The target is a DUF4406 domain-containing protein from Dyadobacter.

Target sequence: MKKIYISGKITGVPIEQARAKFAEAERILMCSGMDPVNPMKNGLPETASWKEHMVEDIEMLLDCQAILMLSCWRTSKGAKIKKAIAEQMGMEILTFKERNIDQKNSGAIRQS

Starting nanobody, numbered sequentially like the target: EVQLVESGGGLVQAGGSLRLSCVASGISIEGDALAWYRQPPGNERDWVATIADWLILYADSVKGRFTVSRDNAKNTLYLQMNSLEPEDTATYYCWDIDKNIWGQGTLVTVSS

Here is the predicted structure of the unmutated complex.
Amino acid sequence: MKKIYISGKITGVPIEQARAKFAEAERILMCSGMDPVNPMKNGLPETASWKEHMVEDIEMLLDCQAILMLSCWRTSKGAKIKKAIAEQMGMEILTFKERNIDQKNSGAIRQS
Amino acid sequence: EVQLVESGGGLVQAGGSLRLSCVASGISIEGDALAWYRQPPGNERDWVATIADWLILYADSVKGRFTVSRDNAKNTLYLQMNSLEPEDTATYYCWDIDKNIWGQGTLVTVSS
Repeated sequence: MKKIYISGKITGVPIEQARAKFAEAERILMCSGMDPVNPMKNGLPETASWKEHMVEDIEMLLDCQAILMLSCWRTSKGAKIKKAIAEQMGMEILTFKERNIDQKNSGAIRQS
Repeated sequence: EVQLVESGGGLVQAGGSLRLSCVASGISIEGDALAWYRQPPGNERDWVATIADWLILYADSVKGRFTVSRDNAKNTLYLQMNSLEPEDTATYYCWDIDKNIWGQGTLVTVSS
């Protein structure tokens, strides 16, 4: 089963909203025969520093074969750093695509 | 009554193409996470592809050859299968993940 790290914005987002976004991604990945790694379940207290989270998150990321970038990642320094690490490690990069639902264009997600 | 009905299966030579359809009745698929699975003869069901509003995923074995899409107006999920190989021989099932409803399947046989 492919391990997929879920990456997105946590800092500056209401905590329950962030949890819901990561949980939805986790559910879809599980139903897609994958093994999601959800950093919001890393066991650190909510009072943990940004640095503490980054260290733990990078350790978790390095065990994965791919990273899923949630749509909010572009405004997150932590998510950008993790994407850069994943790129250098040769991981598969999966990105959220803006919805474009029709018969021919319905959300073909392409990684380069 | 609520059901998903797959169609478009059949016998095709290696290198050929097929398009599968999954028509939903009694429910709307709009906004749902939907998947294609397949069951090779004598084996368990394997994940093929998943489509949601914000994400499309493919199994590594079909990436680049298969395209999942949907048409909400027709309440239909599609799987375009190109460059078919004998290993693609299976009964193909559609799954509405959110409502936990499976179709009855359509048989695809790829001859060498």

All structures and outcomes here are computed predictions, untested by experiment.

## Round 1

What happens with E30->S in the binder's CDR1 and I56->T in CDR2? Predicted binding is essentially unchanged, so the starting design remains the reference. Neither side chain at position 30 makes steady contact. T56 gives up packing against target G107 and I109, but the pose shifts and binder W54 gains a hydrogen bond to target E24, perhaps compensating.

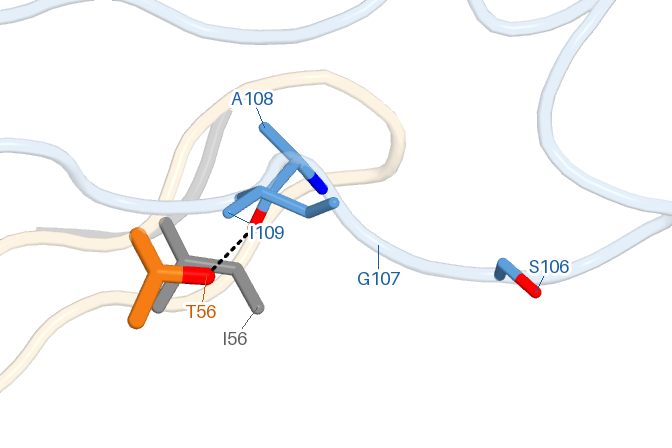
I56->T near target G107 and I109, with the old side chain gray, the new one orange and target residues blue. Each close-up shows one of several predicted models, with close polar atoms joined by dashes; a bond that most other predictions lack is treated as absent in the text.

## Round 2

How do T50->H and W54->M, both in CDR2, fare? They bring a large predicted loss. In the reference, T50 hydrogen-bonds to target S32, while W54 lies against E24, A25, I28, L70 and F96. The variant has no reliable pose, leaving the cause unclear.

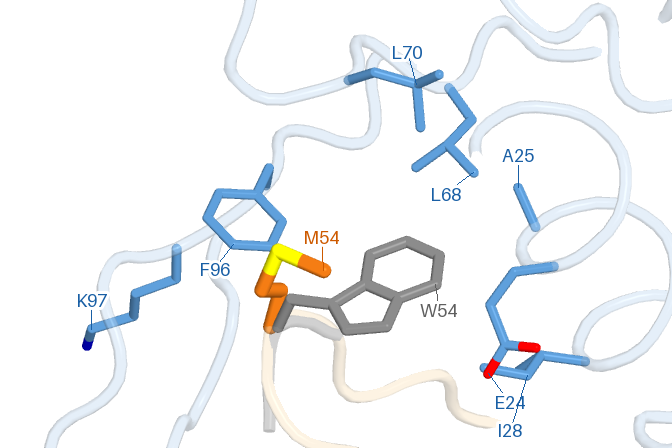
W54->M, laid onto the reference pose, near target E24, I28 and F96.

## Round 3

What follows from L55->A in CDR2 and D98->S in CDR3? The design comes out behind in the prediction. As the pose shifts, A55 loses leucine's contact with target L68, and neutral S98 only grazes target R27, where aspartate formed a salt bridge. Either loss could matter.

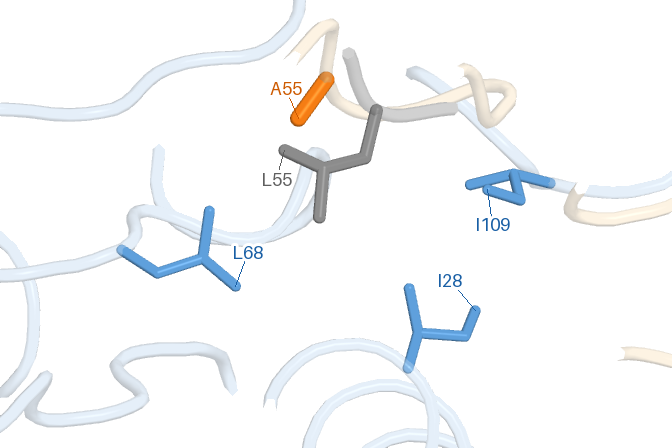
L55->A beside target I28, L68 and I109.

## Round 4

Where do D53->H and I56->S leave CDR2? Predicted binding is weaker. H53 trades a salt bridge with target R99 for glancing contacts, S56 loses the packing on G107 and I109, and the pose moves. Since round 1 tolerated losing that packing, the salt bridge may be the costlier loss.

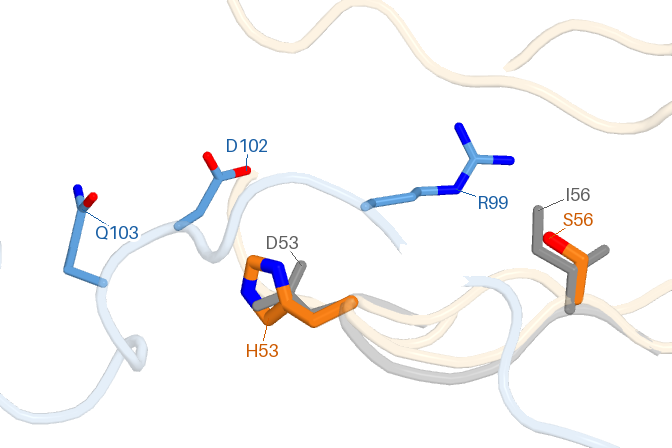
D53->H and I56->S near target R99, D102 and Q103, with the old binder laid onto the new pose.

## Round 5

What do I56->L and, in CDR3, I97->T do? They give a predicted gain and become the reference. L56 still rests on target I109, although binder L55 loses target L68. T97 keeps isoleucine's contact with target C31 and adds backbone and side-chain hydrogen bonding with R27. A hydroxyl plausibly suits this partly polar stretch of helix, though neither substitution is tested alone.

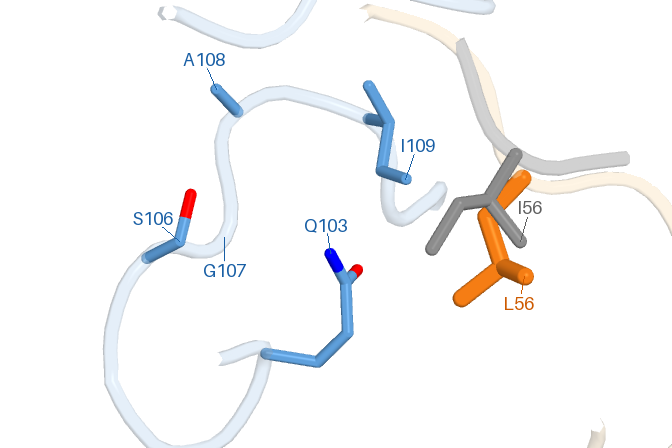
I56->L beside target G107, A108 and I109.

## Round 6

How does the binder respond to L56->I and T97->M? The pair is expected to reduce affinity. In a shifted pose, I56 meets target N100 instead of I109, and binder L55 regains target L68. M97 still covers target C31 but lacks threonine's hydrogen bonding with R27, a possible reason for the decline.

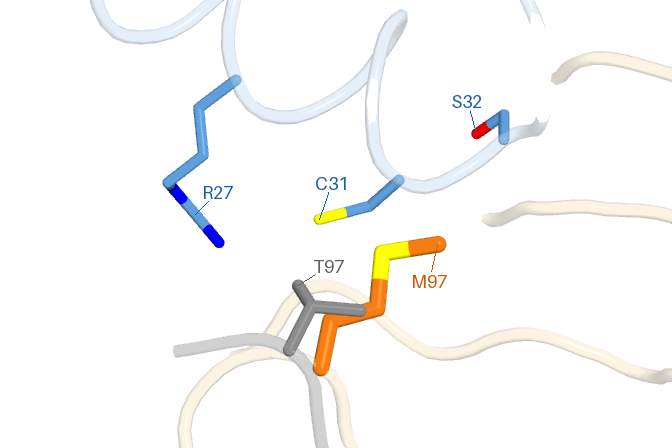
T97->M beside target R27, C31 and S32.

## Round 7

What comes of D53->Y and L57->D in CDR2? The variant is far inferior by the score, with no dependable pose. In the reference, D53 only brushes target K97 and R99, whereas L57 nestles against M34 and L94. A charge may be unwelcome on that greasy patch, though the bulky tyrosine could also contribute.

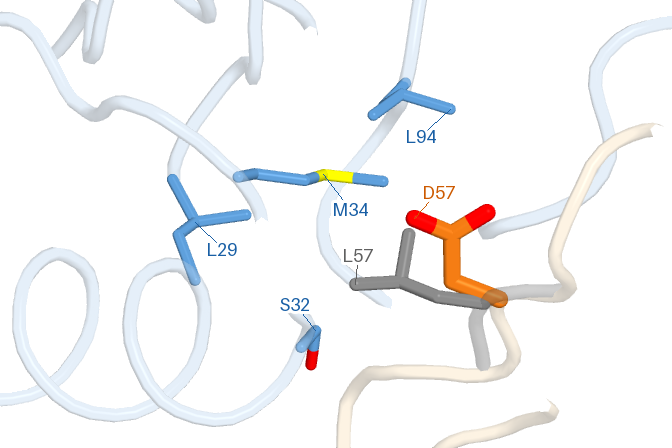
L57->D, laid onto the reference pose, near target M34 and L94.

## Round 8

What is the effect of G31->R in CDR1 with L55->S? Predicted binding is much weaker. Position 31 makes no steady contact before or after. Where L55 skimmed several hydrophobic target residues, S55 settles on F96. The pose shifts, pulling binder A33 and W54 off target I28, and new contacts from binder Y37, A52 and L57 apparently do not compensate.

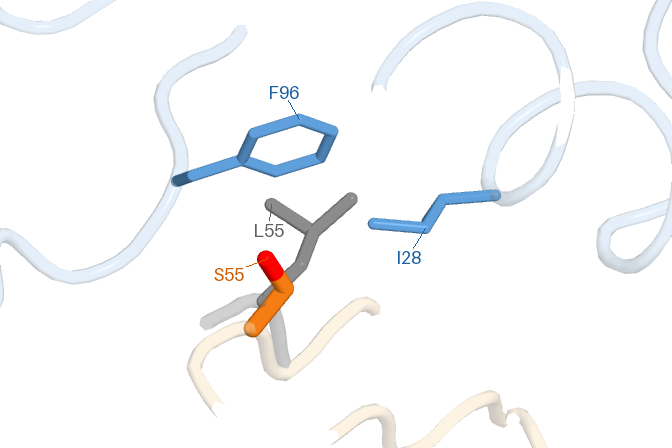
L55->S near target I28 and F96, with the old binder laid onto the new pose.

## Round 9

How do T50->M and L56->V compare with the reference? They come out behind in the prediction. M50 packs against target I28 and C31 but cannot replace threonine's hydroxyl bond to S32. The shorter V56 no longer reaches target I109. The added hydrophobic contact seems a poor trade for these losses.

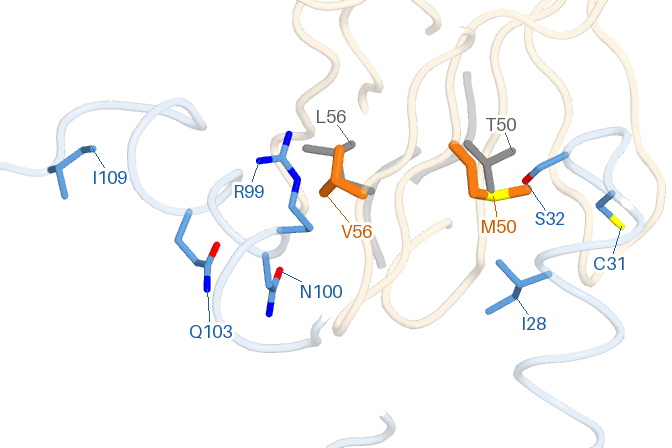
T50->M and L56->V near target I28, C31, S32 and I109.

## Round 10

What results from W54->A together with T97->Y? The pair is expected to enhance affinity and becomes the reference. A54 surrenders tryptophan's broad packing, and its backbone hydrogen bond moves from target K97 to R99. Y97 exchanges hydrogen bonding with target R27 for packing across R27, M30 and C31.

The binder resettles: its L56 now bonds to the backbone of target K97, its A33 and T50 meet target C31, and its D60 loses a salt bridge to target K2. The smaller residue may let CDR2 lie along the target loop while the aromatic ring covers the helix, but their contributions cannot be separated.

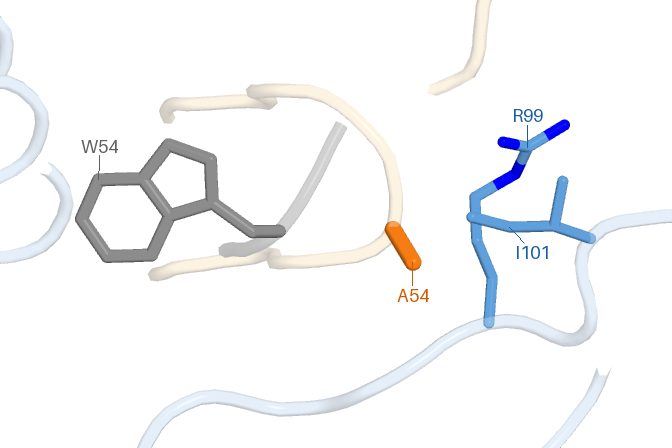
W54->A near target R99 and I101, with the old binder laid onto the new pose.

## Round 11

What happens with A54->W and L56->I? The result is a large predicted loss. W54 again packs widely, on target E24, I28, F96 and their neighbours, and hydrogen-bonds to E24. However, the pose shifts, positions 54 and 56 lose their backbone bonds to target R99 and K97, and binder L57 leaves target F96. This suggests that backbone pairing matters more than bulky packing.

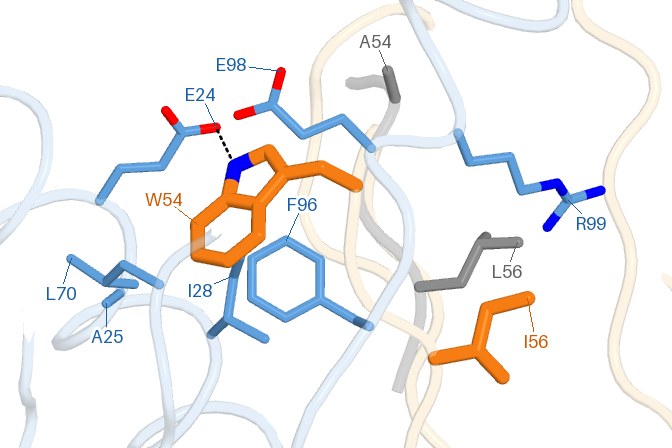
A54->W and L56->I near target E24, I28, F96 and R99.

## Round 12

How do A35->Y, by CDR1, and D53->F fare? The design is inferior by the score. A35 only grazed target C31, whereas Y35 packs on C31 and S32 and bonds to the I28 backbone. F53 rests on target R99, removing aspartate's like-charge approach to E24 but also its backbone hydrogen bond with R99. The binder adopts a different pose, perhaps to accommodate the rings.

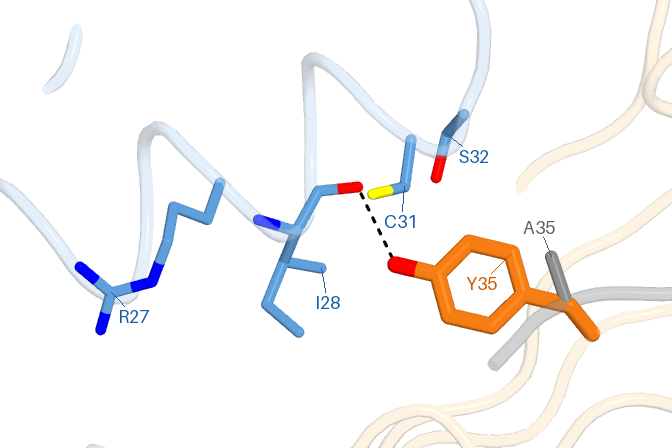
A35->Y beside target I28, C31 and S32.

## Round 13

What do G31->S and A54->S bring? Predicted binding stays about level, and the reference stands. Position 31 keeps its backbone hydrogen bond with target R27, as does position 54 with R99. These contacts use the main chain, which probably explains why small serines are tolerated.

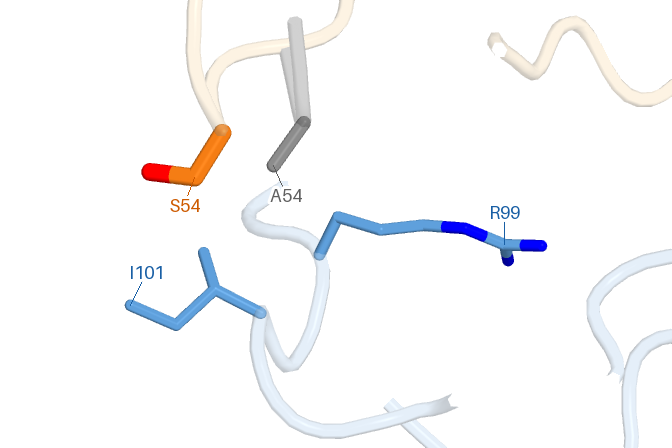
A54->S beside target R99 and I101.

## Round 14

Where do L55->I and Y97->R lead? The variant falls far behind in the prediction. I55 retains target I28 and F96 but loses E98. R97 gives up tyrosine's contact with target M30 and brings a positive charge close to R27. Repulsion is a plausible cause, alongside a shift that costs binder L56 its packing on target K97.

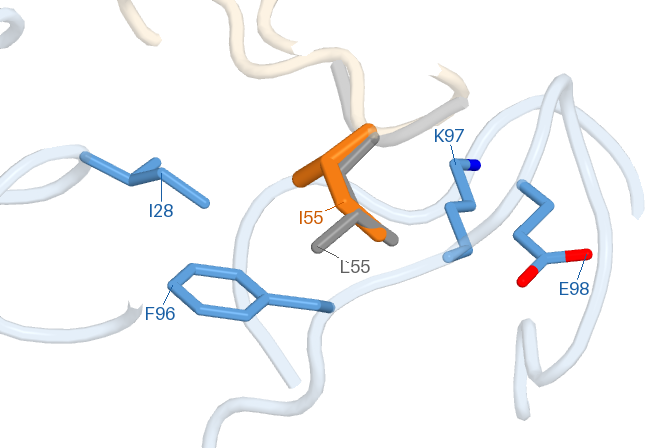
L55->I near target I28, F96 and E98, with the old binder laid onto the new pose.

## Round 15

What follows from I51->M in CDR2 and Y97->S? Predicted binding is far weaker. M51 packs on target R99, which isoleucine hardly reached, but binder L57 loses target F96. S97 retains only target C31, leaving R27 and M30 without the ring's cover, which may explain much of the drop.

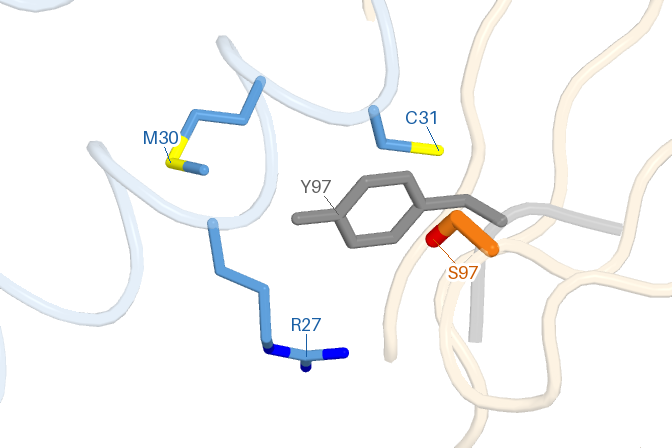
Y97->S beside target R27, M30 and C31.

## Round 16

What is the effect of A35->S and L56->D? They are expected to reduce affinity sharply. S35 adds a hydrogen bond to the backbone of target C31. D56 keeps the backbone bond to target K97 and gains a salt bridge with R99, but loses leucine's packing on K97. The contacts do not readily explain so large a drop, though stripping water from new polar groups may be costly.

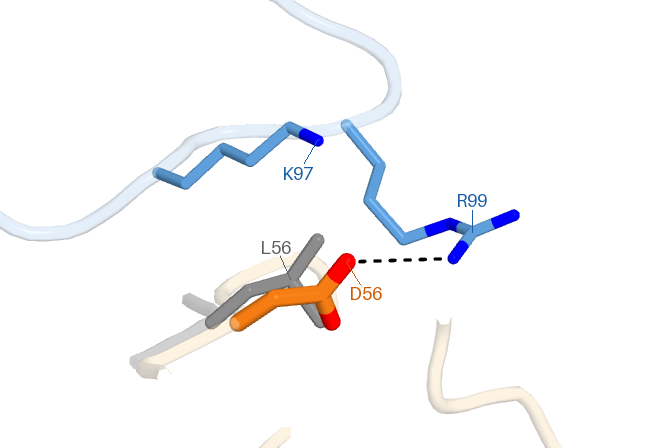
L56->D beside target K97 and R99.

## What this target wants

The best design is the round 10 reference, carrying W54->A, I56->L and I97->Y relative to the start. It is far superior to the starting design by the score, with a confidently predicted interface.

Final sequence: EVQLVESGGGLVQAGGSLRLSCVASGISIEGDALAWYRQPPGNERDWVATIADALLLYADSVKGRFTVSRDNAKNTLYLQMNSLEPEDTATYYCWDYDKNIWGQGTLVTVSS

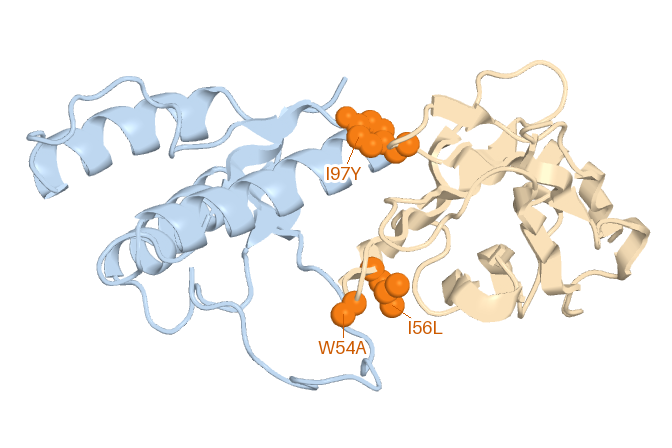
The final complex, with the target pale blue, the binder pale orange and side chains that differ from the start as orange spheres.

Along the target helix from R27 to S32, the predictions favor broad aromatic cover from binder Y97 and an acidic D98 paired with target R27. Binder T50 offers a hydroxyl to target S32, while binder Y37, W47 and W95 meet the helix end and adjoining loop.

Along the target loop from F96 to R99, they favor backbone pairing with CDR2. That goes with a small alanine or serine at binder position 54, and leucines at 55, 56 and 57 against target I28, F96 and the long side chains of K97 to R99.

In this pose, the predictions argue against a positive or tiny residue at binder position 97, acids at 56 or 57, and added bulk at 35, 50, 53 or 54. Every substitution came in a pair, so these preferences remain inferences.